Student: Which surface of the target does the binder cover?

Tutor: A largely polar patch of strands and loops on a carbohydrate-binding protein from Actinomycetes. Nothing here is measured: every structure and outcome is a prediction.

Student: The target sequence is: MIGASYYDEQSGTQVQRCTDSGCGQNIGYLTPGDYVAYADVDFGATPPASVTTRIASASTANGTLQYRLDSPAGPLVATVSAASTGGWQTWTSRTAAASGATGVHRLYLVATGGTGGDLANVNWFQFAR

The starting design, an 87-residue helical minibinder, is: GPFEGLLDAAPAAVRNDPEMQKIMKYLRRMDRNIEAGEESPELLIANLRGALGQVRRARRASSDGEIRRFLDRADALIQAAIRRLQQ

In silico complex, binder last:
């Protein structure tokens, strides 16, 4: 499990006080094209089959969050819906299929789609085999 | 807020650059959050440090003199805001 606010690079995002159970802070203000990045993520020899994203959103844009390797436009590992959860503080877990991630990579979480507004808040994510 | 003068005086080269637009949006929200006084100093400083990283990456990537001067001033203002919050 990776806490989303423990990134080593960001573009356009900010951290904020998190209301999710056990949460200290989440990343937010993800608009299309914004991203966060995590250095030295080791996916191991067997690629994860899924990723679970802890997410909250009141966005009407039906955007997506993309997990990509090595750059914001790099190989796509997973796509997660950023559709509304009923509120910016209404937390739920969304699991999406993942593929193609092996070894050590810089991981990017990229906001895409929608019409330019905030898409989602993210507390944590977890890849699973 | 601490960035109002910088943002109000931004030249066209800055206002029309997509990466500068992202930085300006970030700093406008920092102004509102600092003025509102509802966030802890620790969270405000974390976000100012995030802004500083973004500013420095953009400066290294730009060859435009107006953009570089805007980013230099942003850098100084972000550092001053962090110091004020640490007092």
């Amino acid at each position: 499990m990776i806490g989303a606010s423990y990134y080593d690079e960001q573009s356009g995002t900010q951290v904020q006080r998190c209301t999710d159970s056990g949460c200290g802070q989440n990343i937010g203000y993800l608009t299309p094209g914004d991203y966060v990045a995590y250095a030295d993520v080791d996916f191991g020899a067997t690629p994860p089959a899924s990723v679970t994203t802890r997410i909250a959103s009141a966005s009407t844009a039906n955007g997506t969050l993309q997990y990509r390797l090595d750059s914001p436009a790099g190989p796509l590992v997973a796509t997660v819906s950023a559709a509304s959860t009923g509120g910016w503080q209404t937390w739920t877990s969304r699991t999406a299929a993942a593929s193609g991630a092996t070894g050590v990579h810089r991981l990017y979480l990229v906001a895409t789609g929608g019409t330019g507004g905030d898409l989602a808040n993210v507390n944590w994510f977890q890849f699973a085999r | 807020g601490p960035f109002e003068g910088l943002l109000d005086a931004a030249p066209a080269a800055v206002r029309n650059d997509p990466e500068m637009q992202k930085i300006m949006k970030y700093l406008r929200r920092m102004d509102r959050n600092i003025e509102a006084g509802e966030e802890s100093p620790e969270l405000l400083i974390a976000n100012l440090r995030g802004a500083l990283g973004q500013v420095r990456r953009a400066r290294r990537a730009s060859s435009d003199g107006e953009i570089r001067r805007f980013l230099d001033r942003a850098d100084a203002l972000i550092q001053a805001a962090i110091r004020r919050l640490q007092q």

The first mutant of the binder is E19T/K25L/L43Q. How does it fare?

Tutor: It underperforms the start in silico. Positions 19 and 25 lie in helix 3, and 43 in helix 4. Neither design docks reliably, so contacts cannot explain the difference. The start remains the current lead.

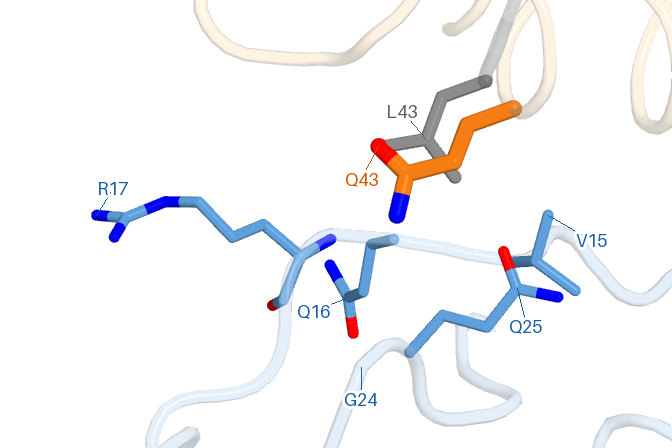
L43Q near target V15, Q16, R17 and Q25, with the old side chain gray, the new one orange and target residues blue. Only one of the repeated predictions is pictured each time, with dashes for its possible hydrogen bonds; the discussion ignores those that don't recur across predictions.

Student: What about A36E/Q54M/A61R?

Tutor: It is computed to be highly favorable and becomes the current lead. A defined pose emerges, with M54 in helix 4 resting against target Q10 and G12. Binder E36 in helix 3 and R61 in helix 4 make no lasting contact. Methionine plausibly fits the space over a glycine, but the swaps arrive together, so none can take sole credit.

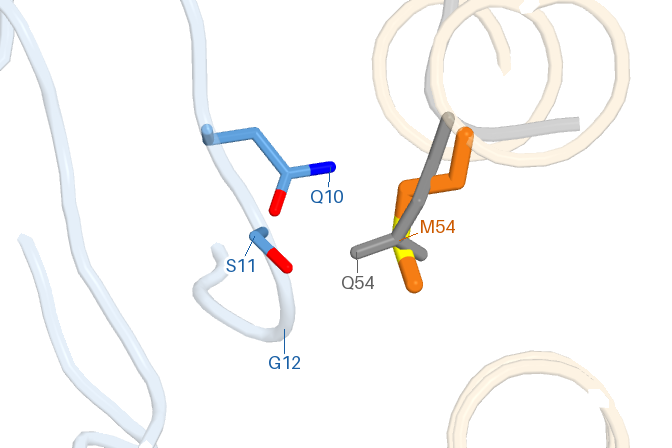
Q54M beside target Q10, S11 and G12.

Student: On that background, what does K22N/R29M/R57V do?

Tutor: It is predicted to bind far more weakly, and its placement becomes uncertain. In the current lead's helix 3, K22 forms a salt bridge with target D34 and hydrogen-bonds to S11 and the G33 backbone, while R29 bonds to target Q14 and the G12 backbone. R57 in helix 4 pairs with target E9. Removing these positive charges probably dismantles much of that network.

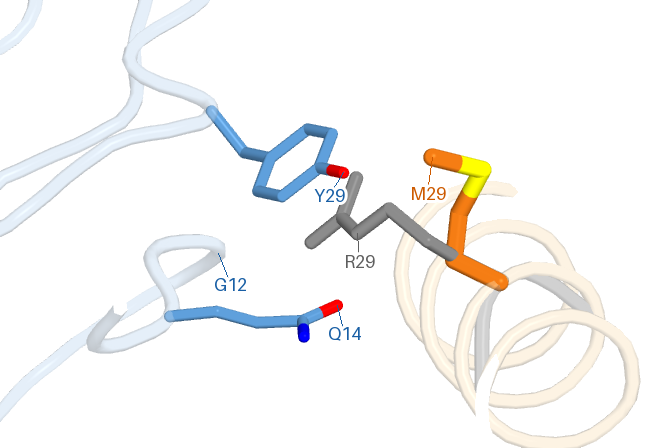
R29M, laid onto the earlier design's pose, with target G12, Q14 and Y29.

Student: And N47R alone, in helix 4?

Tutor: It underperforms badly in silico, with no dependable pose. Binder N47 lies against target Q14 and hydrogen-bonds to the V15 backbone. A short amide suits such a close approach to a strand, and arginine is probably too long to reproduce it.

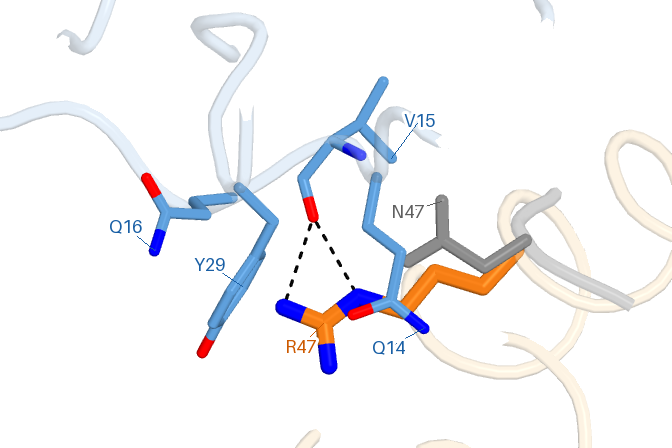
N47R with target Q14, V15, Q16 and Y29.

Student: How does Y26F/R29Q/N33E, all in helix 3, compare?

Tutor: It is computed to be strongly unfavorable. Binder Y26 hydrogen-bonds to target Q10 and the T13 backbone. Phenylalanine, lacking the hydroxyl, loses those bonds but still rests on target G12 and Q14. Binder Q29 bonds to target Y29 in place of G12 and Q14, while position 33 stays marginal. The lost bonds are a likely cause, though their shares cannot be separated.

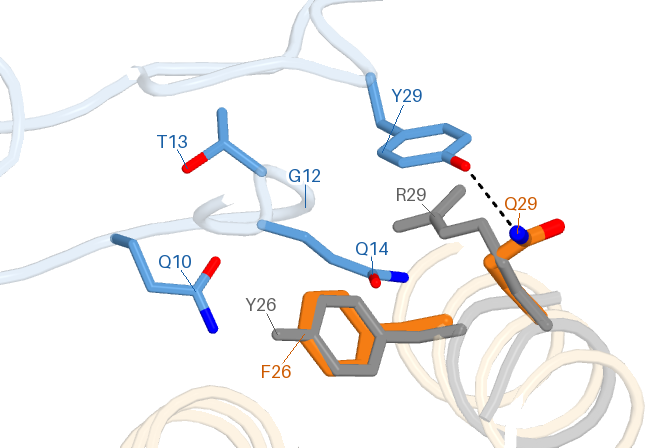
Y26F/R29Q with target Q10, G12, T13, Q14 and Y29.

Student: What happens with M54T?

Tutor: Predicted binding is much weaker, and the pose is no longer defined. Threonine is short and branched, so it probably cannot cover target Q10 and G12 as methionine does. This single swap shows that position 54 matters in its own right.

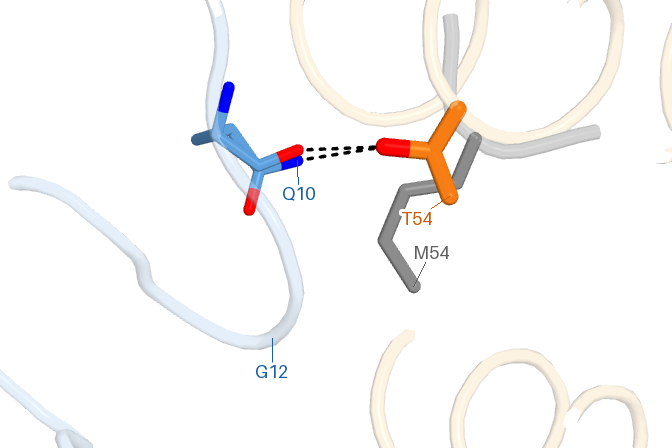
M54T next to target Q10 and G12.

Student: What about R29G/E39W/L43D?

Tutor: It falls far behind in silico and has no reliable placement. Besides removing the R29 side chain, it replaces binder L43, which nestles against target V15, Q16, R17 and Q25. Aspartate is costly to bury, and glycine can loosen a helix, so either could contribute. Binder E39, in a loop, has no stable contact to lose.

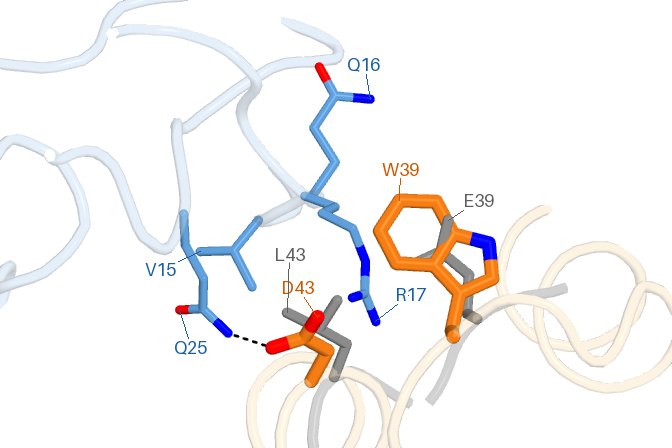
L43D/E39W with target V15, Q16, R17 and Q25.

Student: And E39Q by itself?

Tutor: It is computed to be neutral, so the current lead stays. The glutamine only grazes target Q14, which suggests that the charge at this loop position matters little.

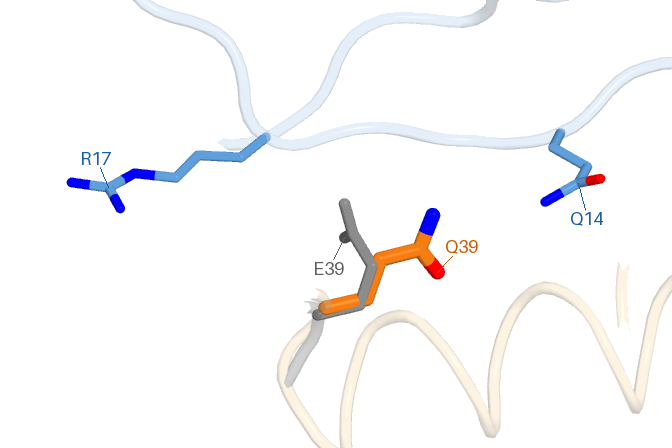
E39Q with target Q14 and R17.

Student: How does K25R/Y26R/M30L do in helix 3?

Tutor: It is predicted to bind much more weakly, without a trustworthy pose. In the current lead, K25 hydrogen-bonds to target T31, M30 just brushes target Q14, and Y26 lies across target Q10, G12, T13 and Q14. Trading that flat ring for a flexible, charged chain is a plausible cause, but it is not isolated here.

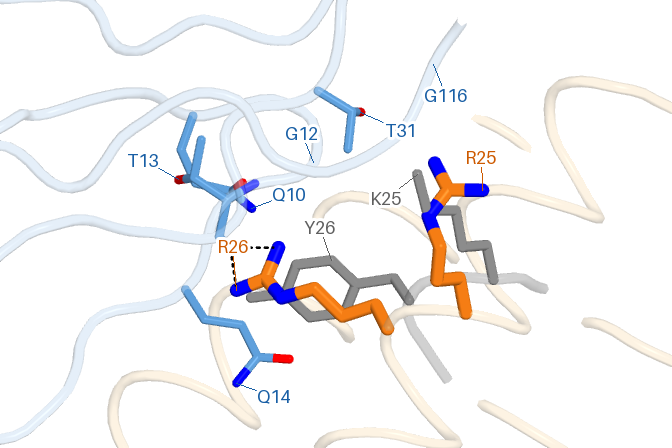
Y26R/K25R with target Q10, G12, T13, Q14 and T31.

Student: What does N33Q do?

Tutor: It outperforms the current lead by a wide margin in silico and takes its place. Binder N33 hardly reaches target Q14 and Y29, whereas Q33 hydrogen-bonds to Q14. The extra methylene seems to bring the same amide group within bonding range.

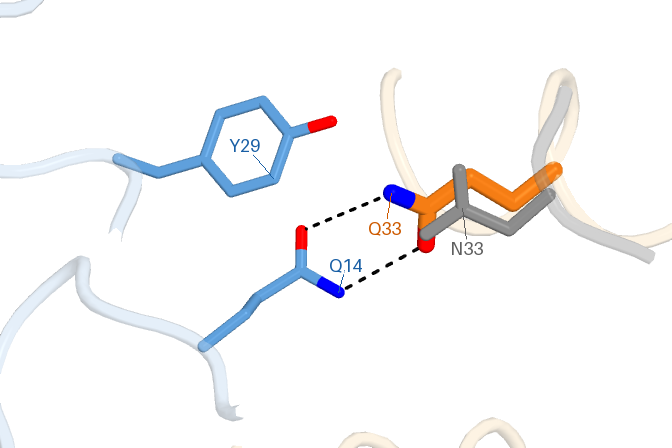
N33Q beside target Q14 and Y29.

Student: With Q33 carried forward, what about K25R alone?

Tutor: Predicted binding is essentially unchanged, and the swap is not kept. The lysine's hydrogen bond to target T31 disappears, and arginine finds no regular partner. That bond therefore appears dispensable.

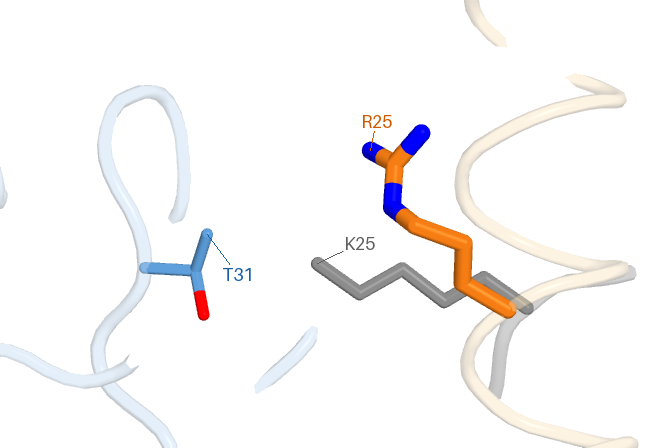
K25R near target T31.

Student: And R29V?

Tutor: It is computed to be very unfavorable. Valine still touches target Q14 and Y29 but cannot make arginine's bonds to Q14 and the G12 backbone. Binder Q33 also loses its bond to target Q14, and M54 its contact with target S11. New links form from binder K25 to target D34 and the Y29 backbone, and from the binder's Y26 backbone to target Q14, but they apparently fail to compensate.

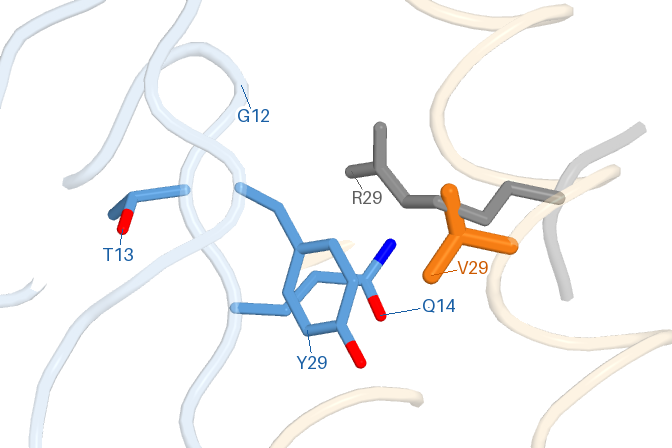
R29V with target G12, T13, Q14 and Y29.

Student: What comes of G5A/M24L/A81V?

Tutor: It performs about the same in silico, so the current lead stands. These positions, in helices 1, 3 and 5 respectively, have no persistent contact with the target before or after.

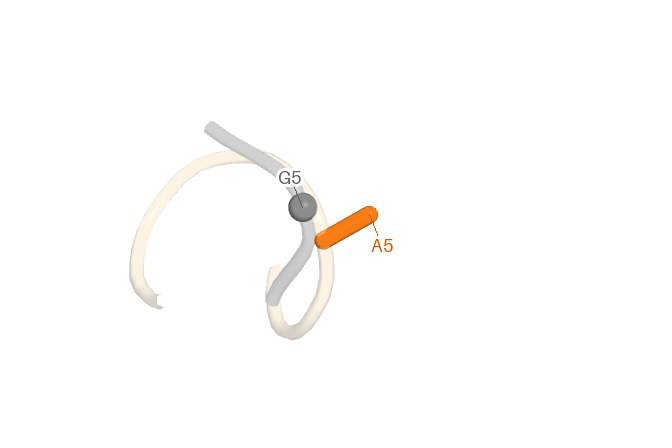
G5A, with no target residue close enough to be drawn.

Student: How about Y26F/S40P/M54Q?

Tutor: It underperforms heavily in silico. Binder F26 stays against target G12 and Q14 but loses the bond to the T13 backbone. Binder Q54 trades methionine's packing across target Q10, S11 and G12 for a hydrogen bond to Q10, and P40, in a loop, newly touches target R17. The losses presumably outweigh the gains, though no one swap can be blamed.

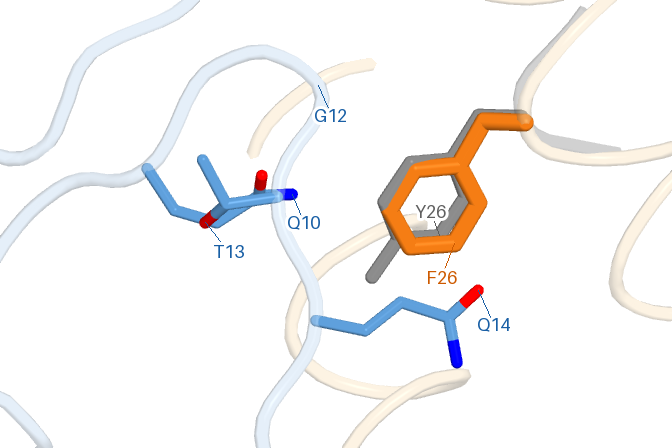
Y26F with target Q10, G12, T13 and Q14.

Student: What is the outcome for K25T/R29Y/A51T?

Tutor: Much weaker binding is predicted, and the mutant has no convincing pose. It gives up the side chains that bond to target T31, G12 and Q14, and enlarges A51 in helix 4, which only skims target Q10. Given R29V, losing the arginine is a reasonable suspect.

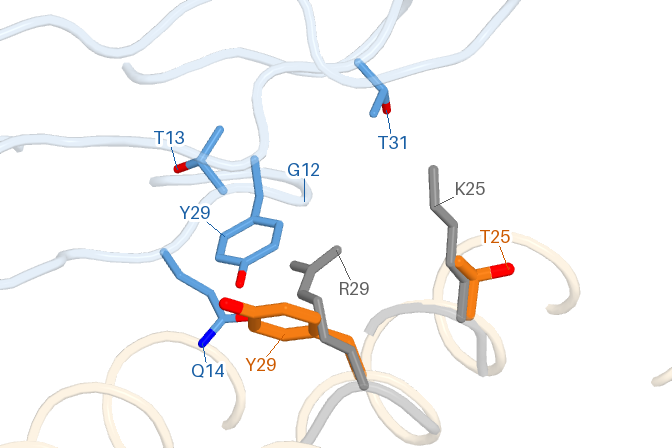
R29Y/K25T, laid onto the earlier design's pose, with target G12, Q14, Y29 and T31.

Student: And D8E, in helix 1?

Tutor: The computed effect is negligible, and the swap is not adopted. The charge is conserved, and neither side chain steadily engages the target.

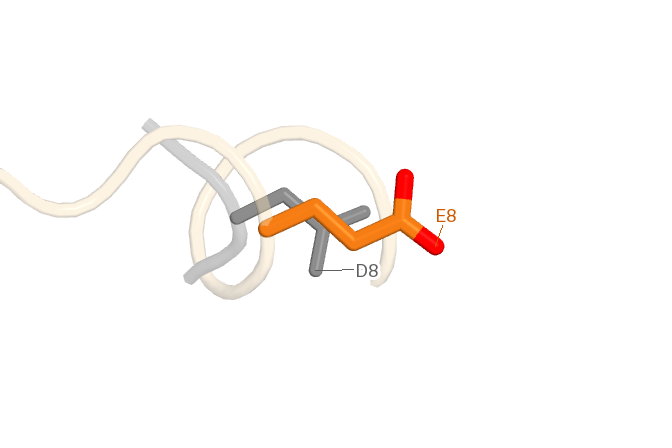
D8E, with no target residue near enough to show.

Student: What does N47A do?

Tutor: It is computed to be markedly unfavorable. Alanine still meets target Q14, but the bond to the V15 backbone is gone, and binder L43 loses contact with target V15 and Q16. Since both a longer and a shorter residue fare poorly, asparagine probably supplies the particular reach and bonding that seat this part of helix 4.

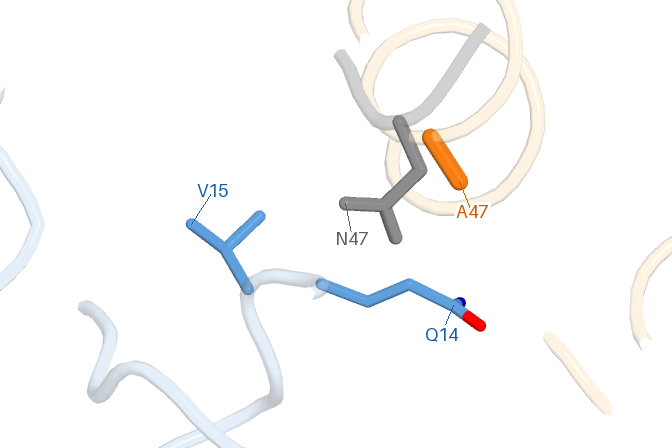
N47A beside target Q14 and V15.

Student: What about G50N, also in helix 4?

Tutor: It is predicted to bind more weakly. Its backbone keeps glycine's hydrogen bond to target Q10, while the new side chain leans on Q10 and bonds to target Y7. These added contacts do not explain the decline.

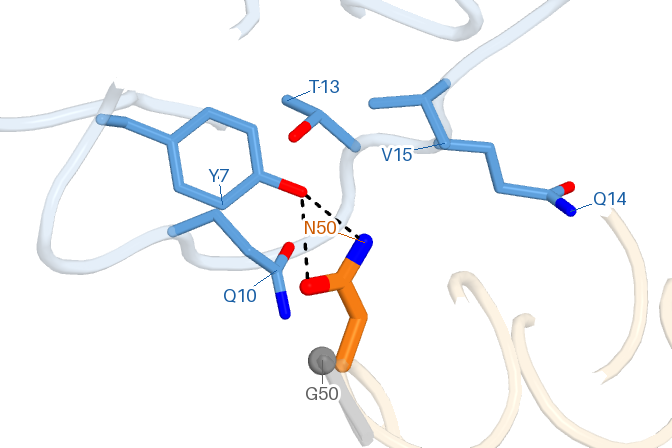
G50N with target Y7, Q10, T13, Q14 and V15.

Student: And R29L?

Tutor: It underperforms by a large margin in silico. Like valine, leucine preserves packing against target Q14 and Y29 but loses the bonds to Q14 and the G12 backbone. Leucine suits helices well, so the shared problem is probably the missing guanidinium group.

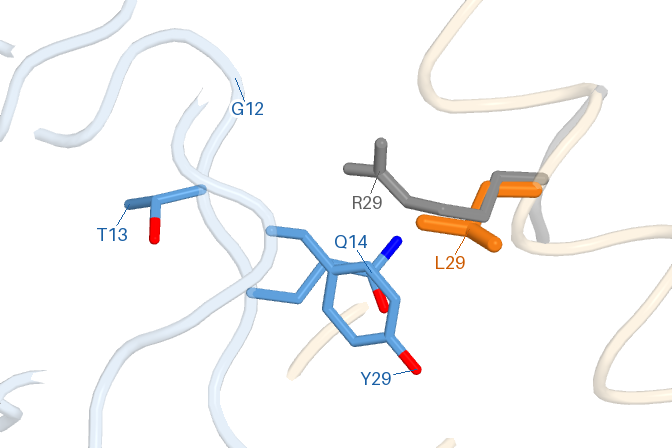
R29L with target G12, T13, Q14 and Y29.

Student: Which design is best overall?

Tutor: The one carrying N33Q/A36E/Q54M/A61R. It far outperforms the start in silico and has a confidently predicted interface.

Its sequence is: GPFEGLLDAAPAAVRNDPEMQKIMKYLRRMDRQIEEGEESPELLIANLRGALGMVRRARRRSSDGEIRRFLDRADALIQAAIRRLQQ

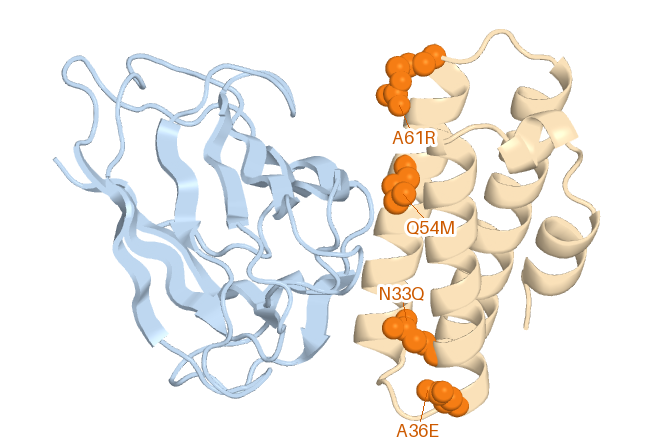
The whole final complex, with the target pale blue, the binder pale orange and side chains that differ from the start as orange spheres.

Student: So what does this target want from a binder?

Tutor: The predictions favor helices 3 and 4 lying over target E9 through R17, hydrogen-bonding to exposed backbone and surrounding Q14. Single swaps give the firmest support to four binder positions: arginine at 29 for target G12 and Q14, glutamine at 33 to reach Q14, asparagine at 47 for the V15 backbone, and methionine at 54 to cover Q10 through G12.

Contacts and combined swaps also suggest keeping tyrosine at 26, leucine at 43, and positive charges at 22 and 57, opposite target D34 and E9. Glycine is preferred to asparagine at 50, while the swaps at 5, 8, 24 and 81, along with K25R and E39Q, make little difference.

The predictions disfavor purely hydrophobic side chains at 29, arginine or alanine at 47, and a short polar residue at 54. They reward side chains whose length and bonding groups match the surface, and an added contact alone is no assurance of a better design.